# Antibody Fv substitutions against a Bacillales post-transcriptional regulator

A helical tryptophan, flanked by hydrophobic and acidic side chains, marked the site on this target, a post-transcriptional regulator from Bacillales. All structures and binding effects described here came from prediction rather than measurement.

Target sequence: MSEKELMRCIEDLCNIKAEEFRMYGYENVTGEQIWACVSENYRRGWPRLNRLVNDIMSLKANRFMNWLMLSVYKD

Starting Fv: VH: EVQLVESGGGLVQPGGSLRLSCAASEFTSGFFGMSWVRQAPGKGLEWVSVIRPFGKTYYADSVKGRFTISRDSSKNTLYLQMNSLRAEDTAVYYCARQDGNTASAYWGQGTLVTVSS VL: DIQMTQPPSPLFASVGDRVTITCRASQSISSSLAWYQQKPGKAPKLLIYKASNLYSGVPSRFSGSGSETEFTLTISSLQPDDFATYYCQQHYSYSYTFGQGTKVEIK

Numbering runs sequentially along each chain, without an antibody numbering scheme. At the start, heavy-chain Phe31 and Phe54 both lay against that tryptophan, target Trp35. Heavy-chain Arg52 and Asp99 formed salt bridges with target Glu32 and Arg43, respectively. Each trial was compared with the working design, the best one up to that point.

## Tyrosine in place of heavy-chain Gly100

With tyrosine in place of heavy-chain Gly100, the binder was predicted to rank below the working design. The glycine, in CDR-H3, had only grazed target Ala36, and the variant could not be placed reliably. Glycine permits backbone shapes that other residues resist, which this loop may have needed. The substitution was dropped.

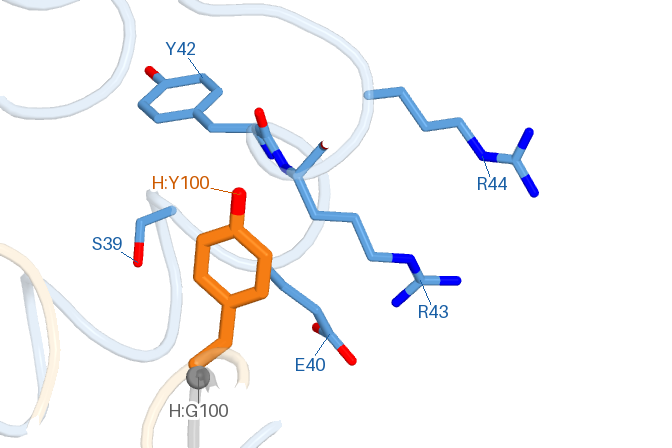
Tyrosine in place of heavy-chain Gly100 near target Glu40, Tyr42 and Arg43, with the old side chain gray, the new one orange and target residues blue. Here and below, any dashes link polar atoms that lie close in one sampled model; the text follows the consensus of the predictions, so the two can differ.

## Tyrosine in place of heavy-chain Phe54 and asparagine in place of light-chain Ser30

The variant with heavy-chain Tyr54 and light-chain Asn30 underperformed the working design in predicted binding. Phe54, in CDR-H2, had rested against target Glu11, Cys14, Gly31, Glu32 and Trp35, while Ser30, in CDR-L1, just reached target Val72. No dependable pose emerged, and this trial alone could not apportion the loss. The pair was set aside.

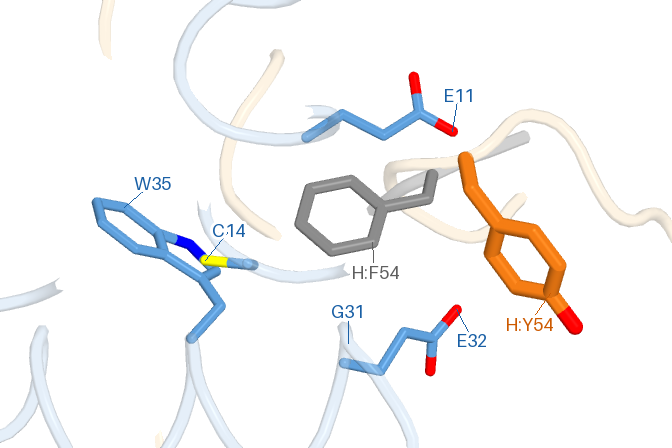
Tyrosine in place of heavy-chain Phe54, overlaid on the earlier pose beside target Glu11, Cys14, Gly31, Glu32 and Trp35.

## Glutamate in place of heavy-chain Asp99

The heavy-chain Glu99 mutant was expected to bind about as well as the working design. Aspartate at this CDR-H3 position had formed a salt bridge with target Arg43, whereas the longer glutamate simply lay against it. Retaining the negative charge and the contact may have been enough. Asp99 stayed.

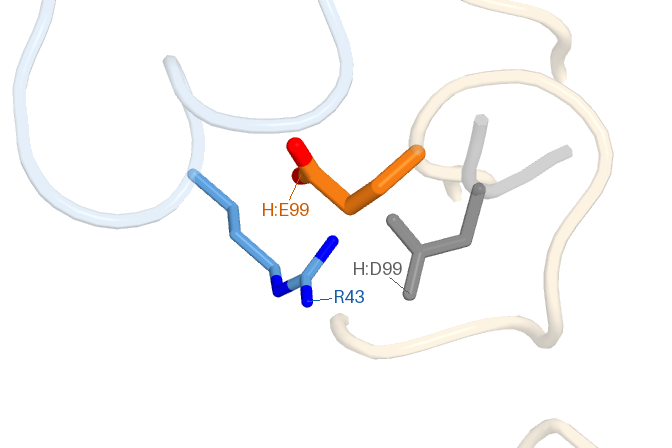
Glutamate in place of heavy-chain Asp99, with target Arg43.

## Valine in place of heavy-chain Asp99 and aspartate in place of heavy-chain Asn101

Valine at heavy-chain 99 and aspartate at 101 sent predicted binding far below that of the working design. Asp99 had paired with target Arg43, Asn101 had no stable partner, and the variant's pose was uncertain. Losing the charge facing Arg43 was a plausible cause, though the new acid elsewhere in CDR-H3 could also have mattered. Neither was kept.

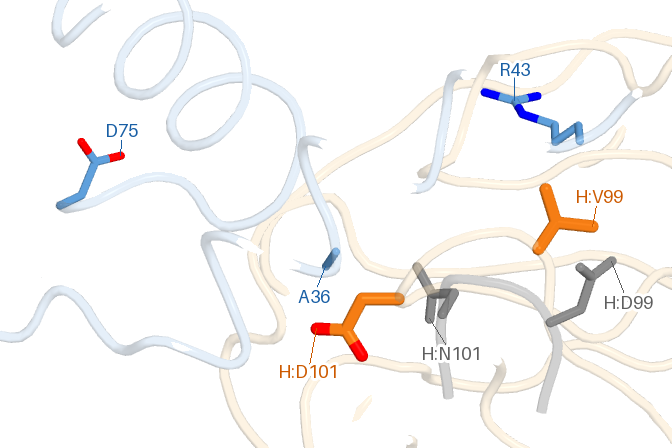
Valine and aspartate in place of heavy-chain Asp99 and Asn101, with target Ala36, Arg43 and Asp75.

## Tyrosine in place of heavy-chain Phe54

The computed effect of tyrosine in place of heavy-chain Phe54, on its own, was detrimental. Phenylalanine had fitted among target Cys14, Gly31, Trp35 and the neighbouring glutamates, but the variant found no convincing pose. Tyrosine adds only a hydroxyl, suggesting a patch sensitive to both shape and polarity. This substitution could also account for the earlier paired loss, and Phe54 remained.

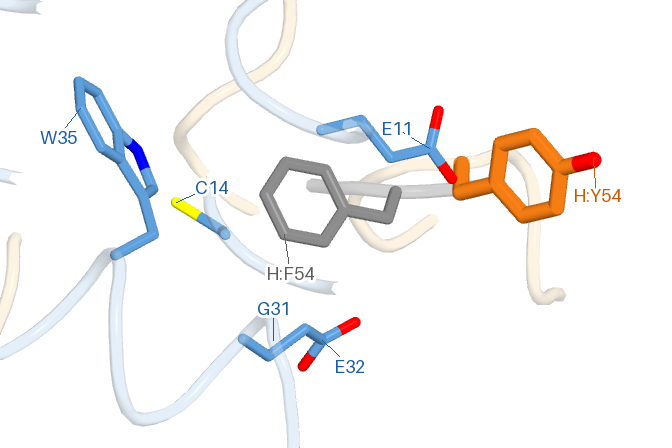
Tyrosine in place of heavy-chain Phe54, laid onto the earlier pose with target Cys14, Gly31, Glu32 and Trp35.

## Isoleucine in place of heavy-chain Arg52

Isoleucine in place of heavy-chain Arg52 probably left the binder holding the target less tightly, according to the prediction. The CDR-H2 arginine had lain along target Glu32 and formed a salt bridge with it. The variant's placement was unresolved, but a short, uncharged side chain could not supply that pairing, which likely explained the loss. Arg52 was retained.

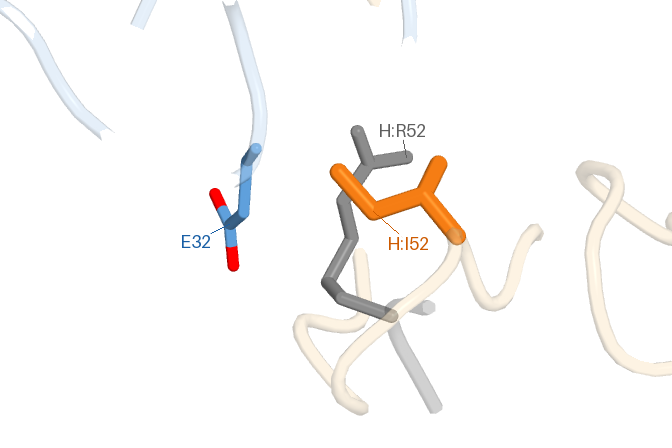
Isoleucine in place of heavy-chain Arg52, with target Glu32.

## Asparagine in place of light-chain Ser30 and valine in place of light-chain Asn53

With light-chain Asn30 and Val53, the binder was predicted to rank above the working design. Asn30 settled against target Val72, which serine had only brushed. Position 53, in CDR-L2, had no lasting contact before or after. Heavy-chain Arg52 and Thr102 also gained contact with target Tyr73, and light-chain Tyr92 made a backbone-to-backbone hydrogen bond with target Lys74.

A closer fit to the target's C-terminal tail may have helped, although neither substitution was tested alone. Both entered the working design.

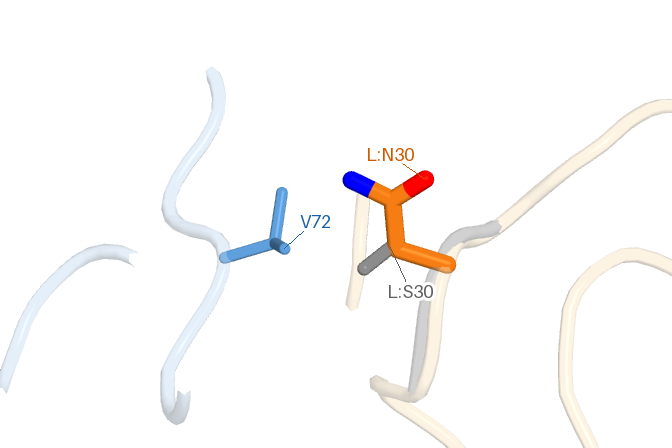
Asparagine in place of light-chain Ser30 beside target Val72, with the old binder laid onto the new pose.

## Glutamate in place of light-chain Tyr55

The light-chain Glu55 variant outperformed the working design in modelled binding. The CDR-L2 tyrosine had scarcely met target Arg43, whereas glutamate formed a salt bridge with it. That charge pairing apparently outweighed the loss of the backbone hydrogen bond between light-chain Tyr92 and target Lys74. Glu55 was carried forward.

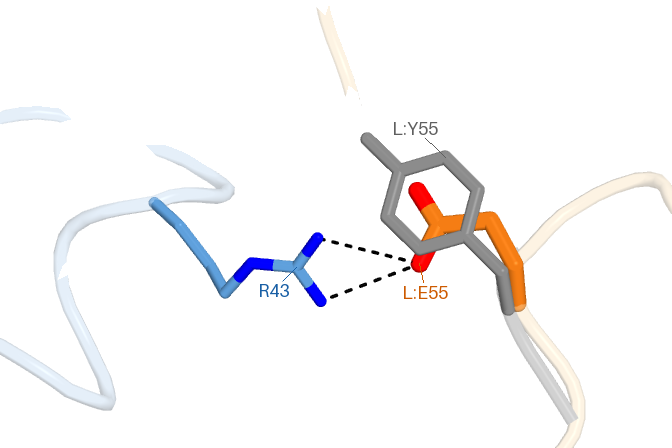
Glutamate in place of light-chain Tyr55 beside target Arg43, with the old binder laid onto the new pose.

## Histidine in place of heavy-chain Asn101

The heavy-chain His101 mutant was expected to bind much as the working design did. Asn101 had by then come to rest against target Tyr73, with a backbone hydrogen bond, while histidine only skimmed target Glu40 and Arg43. Light-chain Tyr49 and Tyr94 also lost contact with target Arg43 and Tyr73, respectively. These losses did not explain the level result. Asn101 stayed.

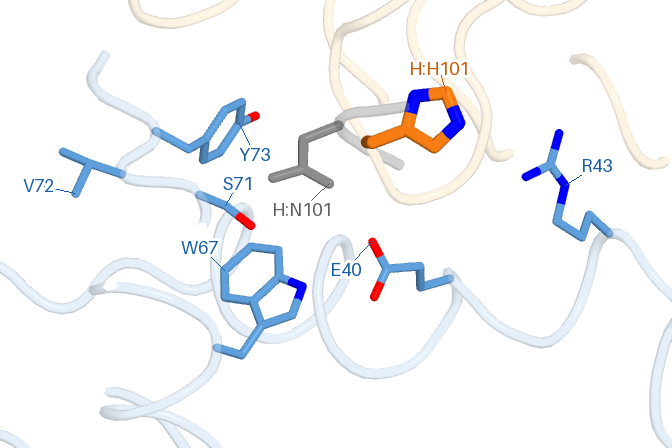
Histidine in place of heavy-chain Asn101, with target Glu40, Arg43, Trp67 and Tyr73.

## Glutamate in place of heavy-chain Thr102

Glutamate at heavy-chain 102 brought predicted binding down relative to the working design. The CDR-H3 threonine had sat against target Glu40, but glutamate made only a glancing contact with target Ala36. Heavy-chain Lys56 and Tyr58 lost their salt bridge and hydrogen bond, respectively, to target Asp75. Threonine's compact shape may have suited this spot, with repulsion from Glu40 adding to the cost. The substitution was discarded.

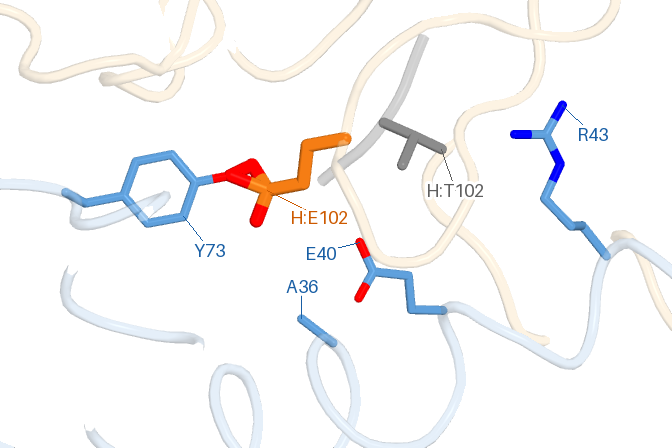
Glutamate in place of heavy-chain Thr102, with target Ala36, Glu40, Arg43 and Tyr73.

## Serine in place of light-chain Tyr94 and arginine in place of light-chain Tyr96

The predicted effect of Ser94 and Arg96 together, both in light-chain CDR-L3, was favorable. Tyr94 had hydrogen-bonded to target Glu32 and leaned on Tyr73 and Lys74, whereas serine just reached target Lys74 and Asp75. Neither residue at 96 held a consistent target contact.

The new interactions appeared at heavy-chain Asn101, which gained a backbone hydrogen bond to target Glu40 and nestled against Trp67 and Ser71. Heavy-chain Phe54 meanwhile lost target Cys14. Reshaping CDR-L3 may have let CDR-H3 seat better, but neither substitution could be credited separately. Both joined the working design.

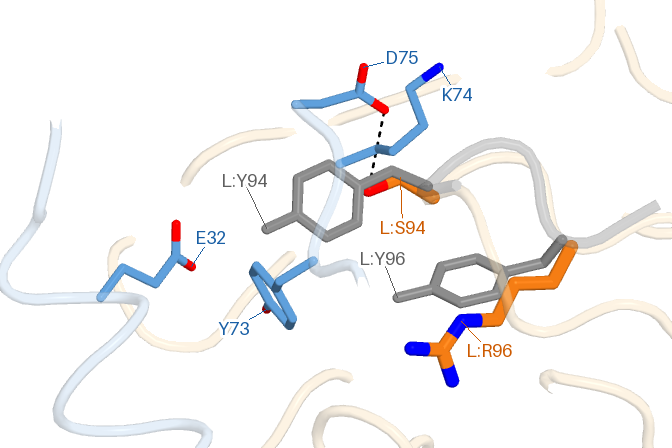
Serine and arginine in place of light-chain Tyr94 and Tyr96, with target Glu32, Tyr73, Lys74 and Asp75.

## Tyrosine in place of heavy-chain Gly100 and histidine in place of heavy-chain Asn101

Heavy-chain Tyr100 and His101 together left the binder far weaker than the working design in the prediction. Tyrosine reached target Ala36, Glu40 and Arg43 and hydrogen-bonded to Glu40, much more than glycine had done. Histidine, however, gave up Asn101's hold on target Glu40, Trp67 and Ser71. Heavy-chain Phe32, Arg52 and Arg97 also lost interactions, so the new ring's contacts seemed to come at the expense of the wider fit. The pair was dropped.

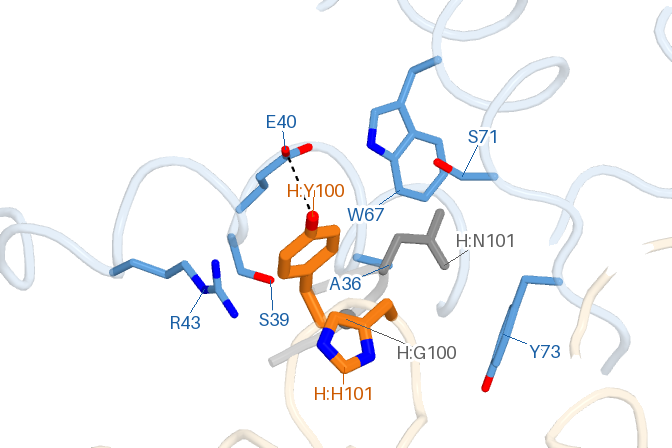
Tyrosine and histidine in place of heavy-chain Gly100 and Asn101, with target Ala36, Glu40, Arg43, Trp67 and Ser71.

## Tryptophan in place of heavy-chain Tyr58 and histidine in place of heavy-chain Asn101

With heavy-chain Trp58 and His101, the binder was predicted to rank below the working design. Tyr58, in CDR-H2, had touched target Asp75, but the larger tryptophan found no steady partner. Histidine again surrendered Asn101's interactions and only grazed target Arg43. New contacts elsewhere, including heavy-chain Thr102 with target Tyr73, apparently did not compensate. Either substitution could have contributed, and neither was kept.

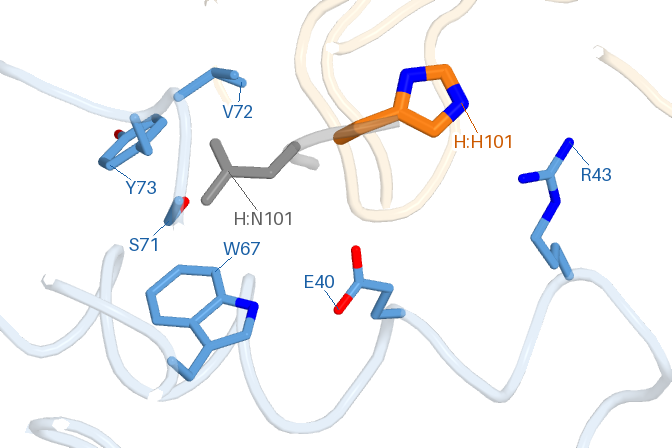
Histidine in place of heavy-chain Asn101, with target Glu40, Arg43, Trp67 and Ser71.

## Tyrosine in place of heavy-chain Gly100 and serine in place of heavy-chain Thr102

The variant with heavy-chain Tyr100 and Ser102 fell short of the working design in computed binding. Tyrosine lay against target Arg43 and hydrogen-bonded to it. Serine, barely reaching target Tyr73, lost threonine's contact with target Glu40 and its hydrogen bond to Arg43. Heavy-chain Asn101's backbone bond to Glu40 also disappeared. The result fitted a preference for the existing loop shape, without isolating either substitution. Both were set aside.

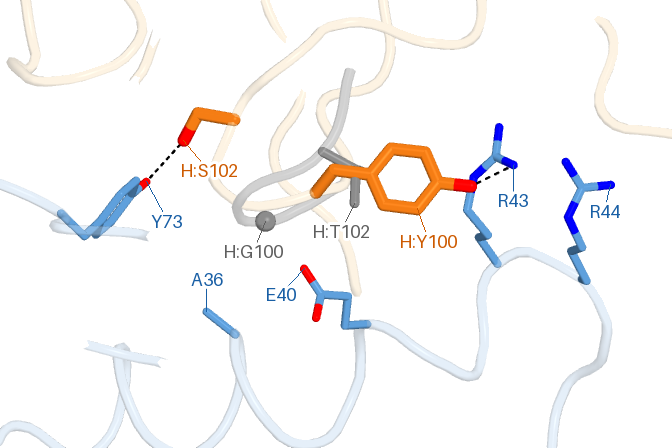
Tyrosine and serine in place of heavy-chain Gly100 and Thr102, with target Ala36, Glu40, Arg43 and Tyr73.

## Histidine in place of heavy-chain Asn101, alongside light-chain Ser94 and Arg96

The heavy-chain His101 single mutant was now expected to bind less avidly than the working design. Histidine kept no stable target contact, where asparagine had engaged target Glu40, Trp67 and Ser71. Heavy-chain Arg97 lost its hydrogen bond to the target Arg43 backbone, and heavy-chain Thr102 left Glu40. The same substitution had been neutral before CDR-L3 changed, suggesting that asparagine mattered once it occupied this new seat. Asn101 remained.

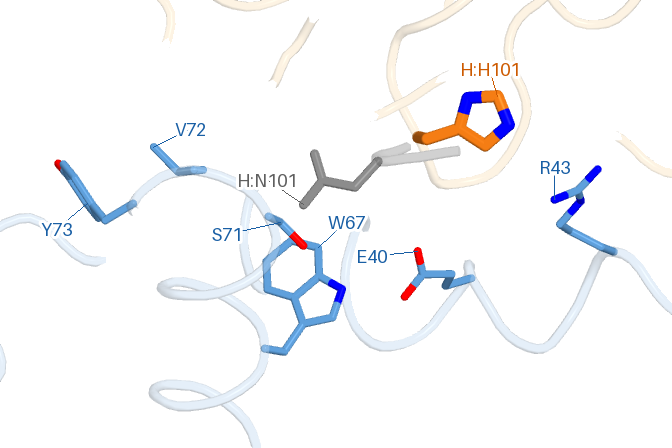
Histidine in place of heavy-chain Asn101, with target Glu40, Trp67, Ser71 and Tyr73.

## Lysine in place of heavy-chain Phe54 and leucine in place of heavy-chain Tyr106

Lysine at heavy-chain 54 and leucine at 106 drove predicted binding sharply down from the working design. Phe54 had covered target Met7, Ile10, Glu11, Gly31, Glu32 and Trp35, and Tyr106, in CDR-H3, had hydrogen-bonded to the target Arg43 backbone. No trustworthy pose remained. Despite the nearby acids, lysine was probably a poor substitute for a hydrophobic ring, and leucine lacked tyrosine's hydroxyl. Their shares of the loss were unknown, and both were dropped.

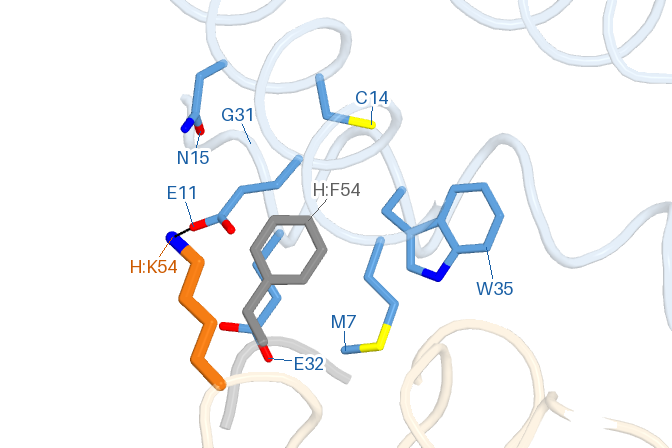
Lysine in place of heavy-chain Phe54, with target Met7, Glu11, Glu32 and Trp35.

## Isoleucine in place of heavy-chain Phe31 and threonine in place of heavy-chain Phe54

The modelled effect of heavy-chain Ile31 with Thr54 was strongly detrimental. Phe31, in CDR-H1, had rested on target Leu6, Met7, Ile10 and Trp46, with a backbone hydrogen bond to Trp35, while Phe54 covered the adjoining surface. The variant could not be positioned reliably. Smaller, branched side chains presumably left this hydrophobic face poorly filled. The pair was discarded.

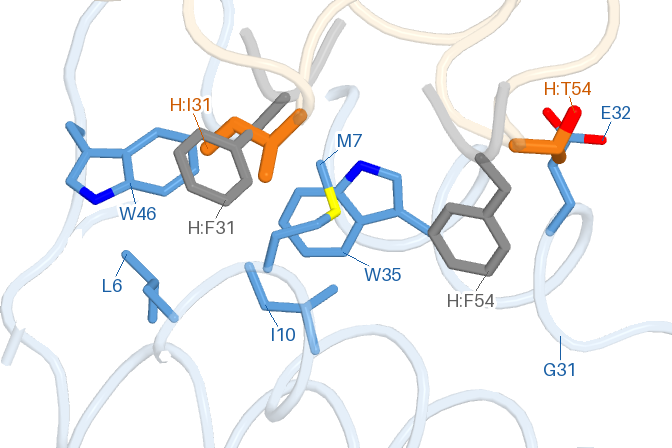
Isoleucine and threonine in place of heavy-chain Phe31 and Phe54, overlaid on the earlier pose with target Leu6, Met7, Ile10, Trp35 and Trp46.

## Tyrosine in place of heavy-chain Phe31 and isoleucine in place of heavy-chain Phe54

Heavy-chain Tyr31 with Ile54 probably left the binder far more loosely bound, as predicted against the working design. The phenylalanines had shared target Met7, Ile10 and Trp35, and the variant again had no clear pose. Keeping a ring at 31 and a hydrophobic side chain at 54 was not enough, which suggested that exact shape mattered, though the individual effects were not separated. Neither was adopted.

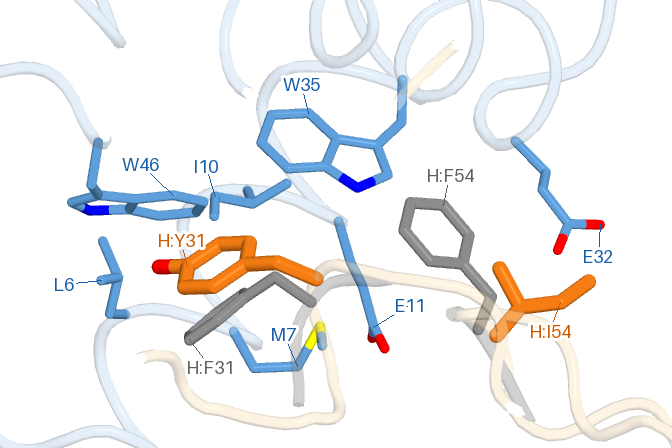
Tyrosine and isoleucine in place of heavy-chain Phe31 and Phe54, overlaid on the earlier pose with target Met7, Ile10, Trp35 and Trp46.

## The final design and the target's preferences

The best design overall carried light-chain Asn30, Val53, Glu55, Ser94 and Arg96, with the heavy chain unchanged. Its predicted binding was far better than at the start, and its modelled interface was moderately confident.

Final Fv: VH: EVQLVESGGGLVQPGGSLRLSCAASEFTSGFFGMSWVRQAPGKGLEWVSVIRPFGKTYYADSVKGRFTISRDSSKNTLYLQMNSLRAEDTAVYYCARQDGNTASAYWGQGTLVTVSS VL: DIQMTQPPSPLFASVGDRVTITCRASQSINSSLAWYQQKPGKAPKLLIYKASVLESGVPSRFSGSGSETEFTLTISSLQPDDFATYYCQQHYSSSRTFGQGTKVEIK

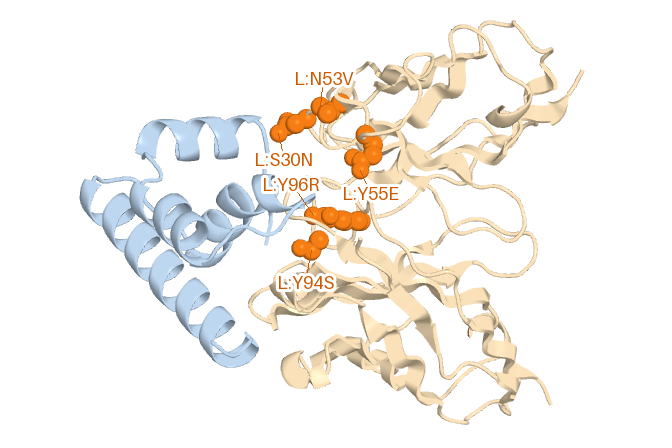
The whole final complex, with the target pale blue, the binder pale orange and side chains that differ from the start as orange spheres.

The predictions favored phenylalanines at heavy-chain 31 and 54 over the hydrophobic face around target Met7, Ile10 and Trp35, although position 31 was never varied alone. They also favored complementary charges: heavy-chain Arg52 for target Glu32, an acid at heavy-chain 99 for target Arg43, and light-chain Glu55, which ultimately paired with both target Arg43 and Arg44. Around target Glu40, they preferred a compact CDR-H3 of Gly100, Asn101 and Thr102. Light-chain Asn30 with Val53, and Ser94 with Arg96, were supported only as pairs.

The predictions argued against replacing either phenylalanine, even with tyrosine, and against removing the charges facing target Glu32 and Arg43. They also disfavored an acid at heavy-chain 102, tyrosine at 100, and histidine at 101 once asparagine was seated against target Trp67 and Ser71.